# Fitting a minibinder to dihydroneopterin aldolase

The binder covered a patch of bacterial dihydroneopterin aldolase where a tryptophan, a phenylalanine and a leucine lay among charged side chains and accessible backbone groups. All structures and binding outcomes described here were computed, and none was measured.

Target sequence: MFYSKKTINFVMPEVKISVRGISVWAFHGLEKNEARLGSQFSIGFDAFYDEPSNPLKDTLKGRPDYARICNRIVELFKKQRYRLMEPLGAFIADTLLKEFPILTGVKIYIRKLKPALSLPVEYSEIEVTRIR

Starting binder, 91 residues: NMTKEEKIKKLEDEFDEKLFDILEKHKKNEKVDRQARSILNAVQNALLAHDEFEELEEAFDHVLDFFGAPEKLKKDIKELLKEYIEKRKKI

Here is the predicted structure of the unmutated complex.
Amino acid sequence: MFYSKKTINFVMPEVKISVRGISVWAFHGLEKNEARLGSQFSIGFDAFYDEPSNPLKDTLKGRPDYARICNRIVELFKKQRYRLMEPLGAFIADTLLKEFPILTGVKIYIRKLKPALSLPVEYSEIEVTRIR
Amino acid sequence: NMTKEEKIKKLEDEFDEKLFDILEKHKKNEKVDRQARSILNAVQNALLAHDEFEELEEAFDHVLDFFGAPEKLKKDIKELLKEYIEKRKKI
């Protein structure tokens, strides 16, 4: 009788850096007054990367600069108007993976505050994930 | 000699400086203090998003209503907008 041992794979330690609550007034949306007059958005991200081989070294070497990611997200968010948040989130996530090759993955959160609904809704939110 | 684009940029910079000063003056109101950065961002983005002055006035009303800005703050920001529009008409 033959049995197999479970192979133990070495998995690189993963680091997640997160930012929430990037506030931007913008003109995305399907509703006419959203496009004309604007809405308040709250943007967030999770960025994933492999832990550097010397994890205790106090340096940005081998780590993403999250301030650059924040600035780039705001630029991309305002680059053009979108009717839907899903393609906007996808555009941002895809672009971040292209421009920040150190990242192994990214999640983009786009929250629209007080969306144009007849019901008293505090926000609607989409989440887009991209893995390298 | 300044181009039209450079004149507009100068007016936008002057607007931003005065807007910051107005918001700082109103920060004694705790609601304004908590919301100042969001109001600043929203007003600046509305200014940049609209070329037509009537749309700009409507957009400012919408922003200020969204944040529930106190009437004294609304008055100061709308006066600043009127000043900006008057200067823009001369370019």

Target W25, on a strand, met the binder's second and third helices. Target F27 lay in a loop against binder A49 and H50, while the helical target residues R36 and L37 faced binder E58. Binder F66 reached across to target Q40 and K114.

Each design added substitutions to the parent sequence, meaning the best binder up to that point, and was compared with it. Substitutions always refer to the binder.

## The target's aromatic patch

A49K, in helix 2, was predicted to be an improvement. Like the alanine, the lysine rested against target F27, and elsewhere the backbone of binder F66 gained a hydrogen bond to target K114. Lysine's long hydrocarbon stem may cover an aromatic ring better than a methyl group can, while leaving its charge in water. A49K entered the parent sequence.

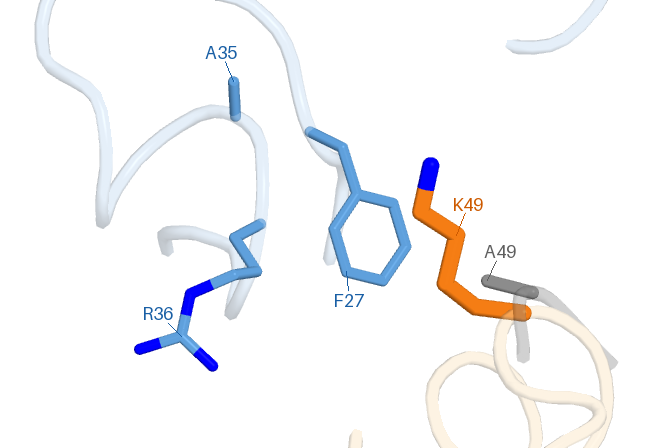
A49K beside target F27, A35 and R36, with the old side chain in gray, the new one in orange and target residues in blue. Only one of the repeated predictions is pictured each time, with dashes for its possible hydrogen bonds; only those that persist from model to model count as bonds in the text.

The N45S/H62Y pair boosted predicted affinity. In helix 2, S45 gave up the asparagine's hydrogen bond to the backbone of target W25 and nestled against that residue instead. In helix 3, Y62 kept the histidine's contacts with target W25 and L37 but lost its bond to the target G38 backbone. Closer nonpolar packing may have outweighed the lost bonds, though neither substitution could be credited alone. Both were carried forward.

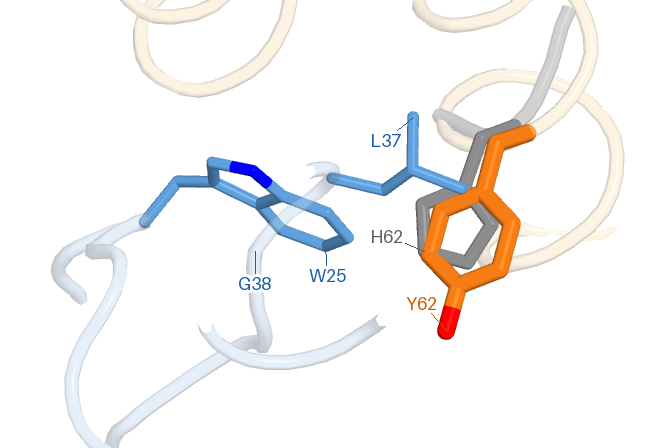
H62Y with target W25, L37 and G38.

## The strand around target W25

The modeled complex suggested that N41L/H50S greatly loosened binding. Binder N41, in helix 2, had hydrogen-bonded to the target W25 backbone, whereas leucine only grazed target S23 and W25. In the binder's loop, H50 had leaned on target R36 and bonded to its backbone, but serine made no lasting contact. Removing polar anchors at both places probably explained the size of the loss.

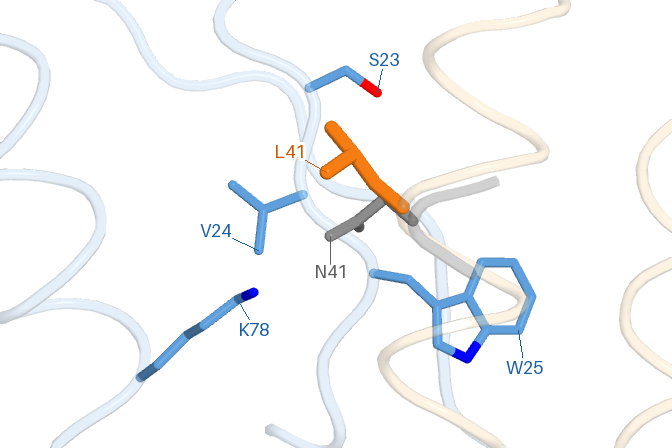
N41L with target S23, V24, W25 and K78.

N41H/A59G was a predicted setback. H41 lost the bond to the target W25 backbone and merely brushed target S23, so a polar side chain was evidently not enough to preserve it. Position 59 hardly reached target L37 before or after, but glycine may have destabilized helix 3. Binder K49 gained a bond to the target A35 backbone, while binder S38 lost its hydrogen bond to target Q40.

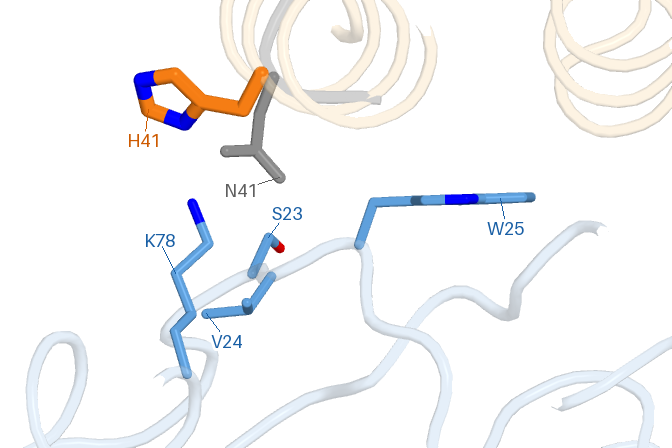
N41H with target S23, V24, W25 and K78.

## Around target F27, R36 and L37

K49Q/E58P compromised computed affinity. Q49 still lay against target F27, but P58 surrendered the glutamate's salt bridge to target R36 and most of its contact with target L37. Proline also tends to disrupt helices. New links from binder E55 to target R36 and from binder S45 to target K78 did not rescue the design, which also lost the hydrogen bonds to target Q40 and K114.

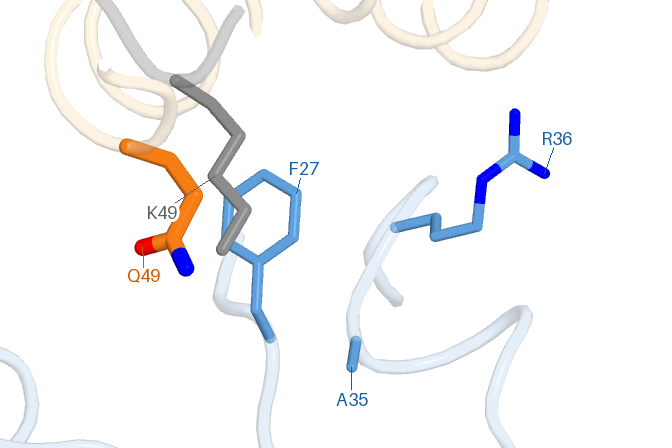
K49Q with target F27, A35 and R36.

In the model, S38N/Y62K weakened binding sharply. N38, in helix 2, only skimmed target S23 and Q40, losing the serine's hydrogen bond. K62 still touched target W25 and L37 and even bonded to the target G38 backbone, although the bond to target K114 disappeared. A flexible, charged chain may have been a poor replacement for a broad ring on this nonpolar surface.

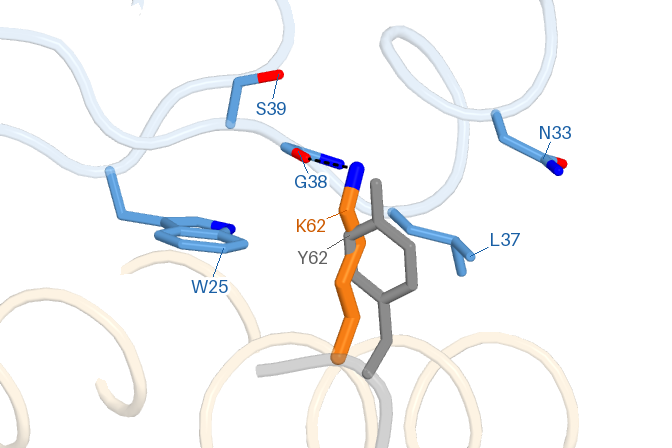
Y62K with target W25, N33, L37, G38 and S39.

K49Y was likely a setback for modeled binding. The tyrosine kept contact with target F27 and added a hydrogen bond to the target A35 backbone, and binder S45 bonded to target K78. However, binder S38 and F66 lost their bonds to target Q40 and K114. A local gain seemed to have come at the expense of the fit elsewhere.

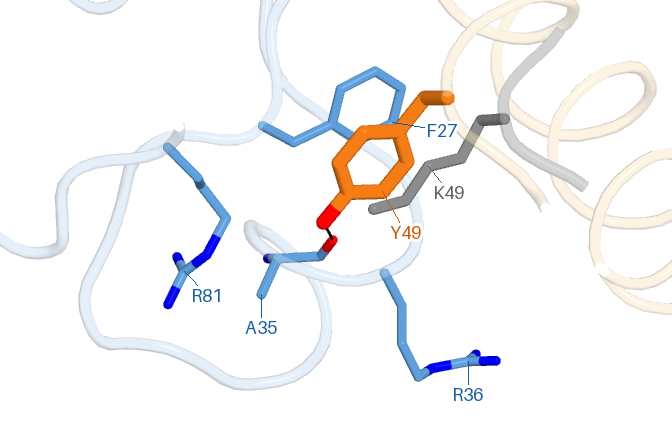
K49Y with target F27, A35, R36 and R81.

Y62E/F66Y, both in helix 3, reduced predicted affinity. E62 remained against target W25 and L37, and Y66 against target W25, Q40 and K114, but the backbone bond to K114 vanished. Binder S38 and F67 also let go of target Q40. Placing a carboxylate against nonpolar groups may have been costly, although the added hydroxyl at position 66 could also have contributed.

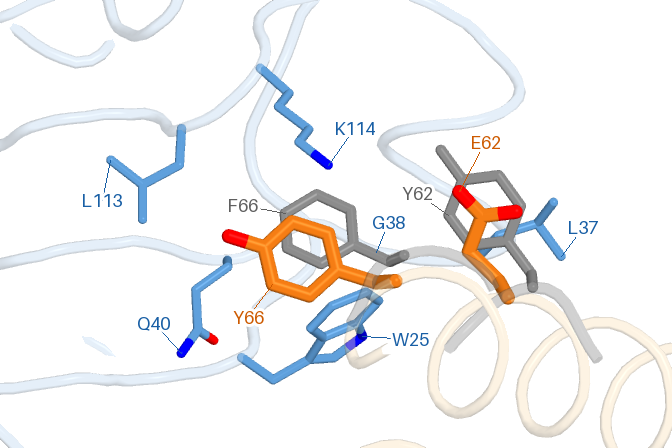
F66Y and Y62E with target W25, L37, G38, Q40, L113 and K114.

The prediction for K49A, a return to the starting residue, was much looser binding. Alanine still touched target F27, now joined by binder A46, H50 and A59. Meanwhile, binder S45 left target W25, and the bonds to target Q40 and K114 were lost. This single substitution confirmed the lysine's value in the model and suggested that it helped position the whole binder.

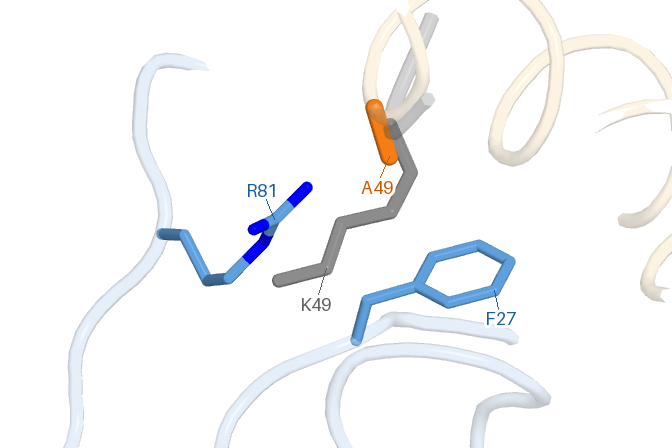
K49A with target F27 and R81, the old binder laid onto the new pose.

A42V/H50F was predicted to be a major setback. V42, in helix 2, still met target W25, but binder N41 and S45 lost their hold on it, perhaps crowded away by the branched side chain. F50 lay against target L37 and, having no hydrogen-bonding group on its ring, abandoned the target R36 backbone. Added contacts from binder E55 and Y62 did not compensate.

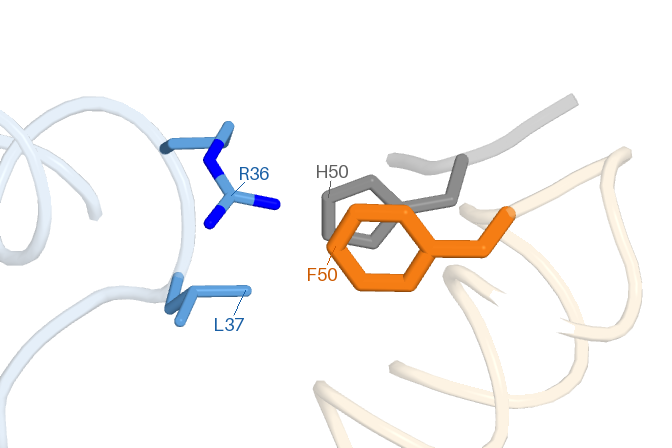
H50F with target R36 and L37.

## The polar rim at target Q40 and R36

N41S/F66Q lowered computed affinity. S41 stayed near the target strand but was apparently too short to bond to the W25 backbone. Q66 retained contact with target W25 and the backbone bond to target K114, yet lost the ring's packing against target Q40 and K114. Binder S38 switched its hydrogen bond from target Q40 to S23.

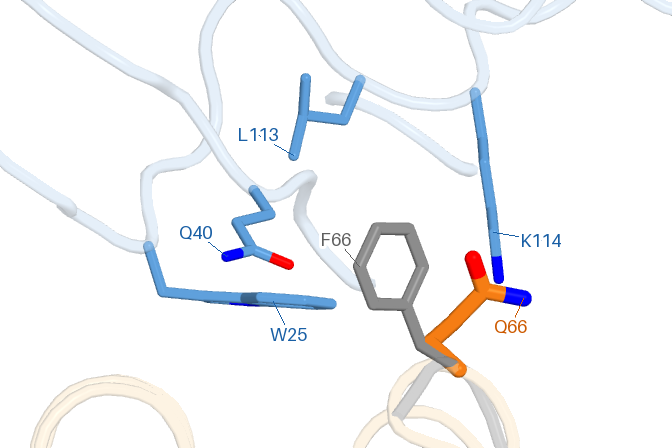
F66Q with target W25, Q40, L113 and K114.

The modeled complex indicated that S38P/E58Q loosened binding. Proline could not supply the serine's hydrogen bond to target Q40. Q58 reduced the salt bridge with target R36 to a neutral hydrogen bond and no longer rested on target L37. Binder E55 formed its own bridge to the arginine, but that apparently fell short of replacing what was lost.

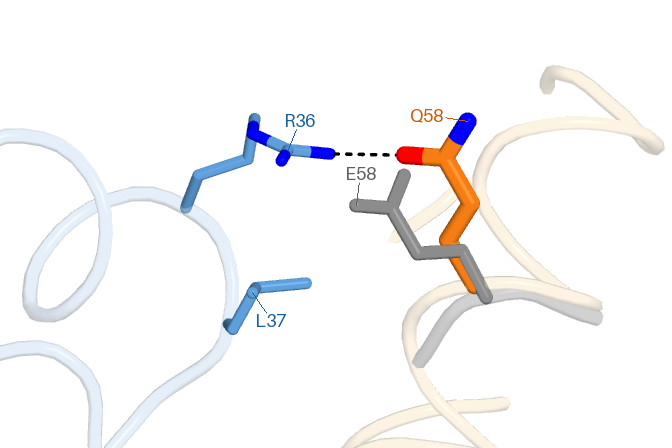
E58Q with target R36 and L37.

K49L/E58D was a severe setback in the prediction. The binder could not be placed reliably, so its new contacts could not be read. In the parent sequence, these positions had engaged target F27, R36 and L37. Aspartate kept the charge with less reach, and leucine removed a charge, but their separate effects remained unknown.

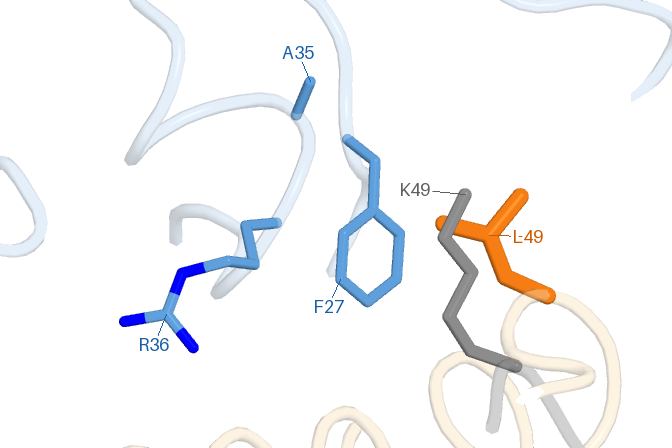
K49L with target F27, A35 and R36.

S38Y/A59V compromised predicted affinity. Y38 traded the hydrogen bond to target Q40 for contact with target S23, while V59 settled against target L37, which alanine had scarcely reached. Binder H50 picked up target F27 and binder S45 bonded to target K78, but the bond to target K114 was lost. The extra bulk may have shifted the binder without improving its fit.

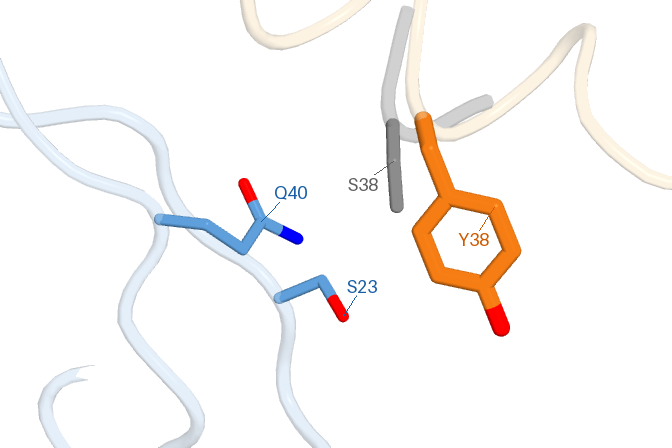
S38Y with target S23 and Q40.

## Where both helices meet target W25 and F27

In the modeled complex, N41D/A46V tightened binding. Aspartate, nearly the same shape as asparagine, preserved the bond to the target W25 backbone and added a salt bridge to target K78. Further along helix 2, V46 reached target F27, where alanine had made no consistent contact. Either addition could have driven the gain, and both joined the parent sequence.

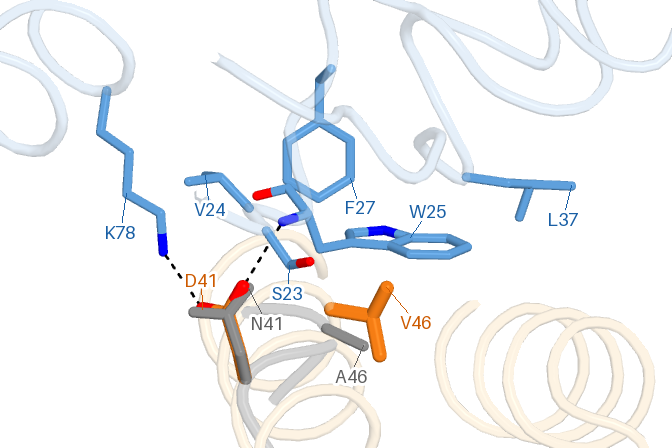
N41D and A46V with target S23, V24, W25, F27, L37 and K78.

H50E/F67Y was expected to be a large setback for binding. Although glutamate might seem a natural partner for target R36, E50 hardly reached it and lost the histidine's backbone bond. Y67, in helix 3, kept its contacts with target W25 and Q40 and added a hydrogen bond to Q40. The contacts made position 50 the likelier cause, without proving it.

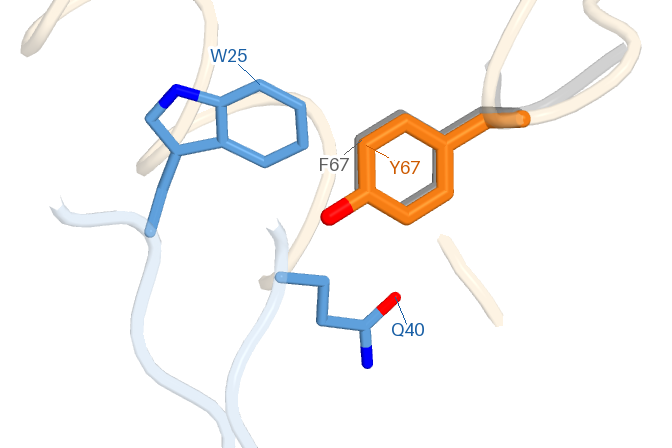
F67Y with target W25 and Q40.

V46K/V63F cut predicted affinity steeply, and no dependable bound arrangement emerged. The valines had fitted against target F27 and W25, respectively. Much larger side chains may have overfilled those spaces, but there were no trustworthy contacts to test that explanation.

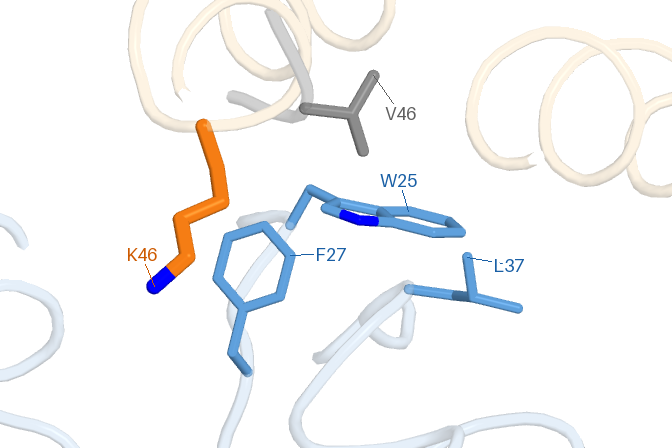
V46K with target W25, F27 and L37, the variant laid onto the earlier design's pose.

The model suggested that V46A/Y62Q loosened binding considerably. A46 only grazed target F27, and binder S45 lost that ring too, while gaining a bond to the target W25 backbone. Q62 still touched target W25 and L37 but lacked tyrosine's flat face, and binder F67 lost contact with target Q40. Thinner coverage of both target rings was a plausible cause.

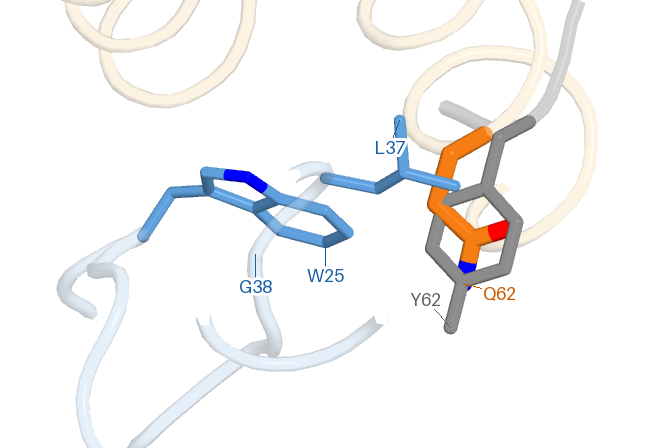
Y62Q with target W25, L37 and G38.

## The interface as a whole

The best design carried N41D/N45S/A46V/A49K/H62Y. It was predicted to bind far better than the starting binder, and its interface was modeled with confidence.

Final binder: NMTKEEKIKKLEDEFDEKLFDILEKHKKNEKVDRQARSILDAVQSVLLKHDEFEELEEAFDYVLDFFGAPEKLKKDIKELLKEYIEKRKKI

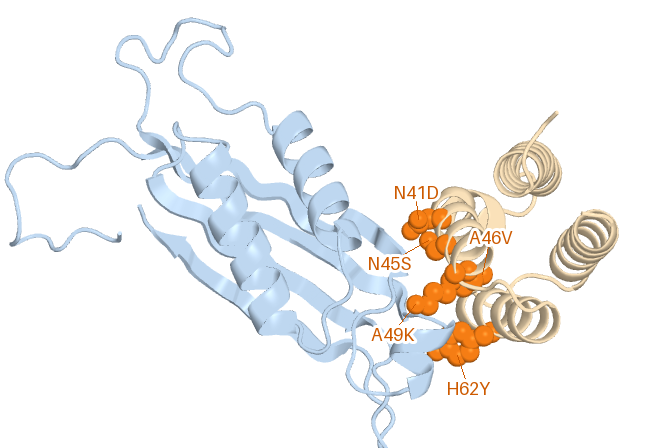
The final complex, with the target in pale blue, the binder in pale orange and side chains that differ from the start as orange spheres.

The predictions favored close coverage of target W25, with compact binder residues A42, S45 and V63 alongside aromatic Y62, F66 and F67. At target F27 they favored binder V46 and the long side chain of K49, which in the final model also bonded to the target A35 backbone. That lysine had the clearest support, outperforming both alanine and tyrosine in single substitutions. Evidence for the other positions came from paired changes and was less certain.

Around this core, the predictions favored polar groups with the right reach: binder S38 for target Q40, D41 for the target W25 backbone and K78, H50 for the target R36 backbone, and E58 for that arginine's charge.

By the same predictions, the changes to avoid were those that broke these polar links, added bulk at positions 38, 42 or 63, replaced the ring at 62 with a flexible polar chain, or put proline or glycine into the binding helices. A new contact was seldom enough when established ones were lost.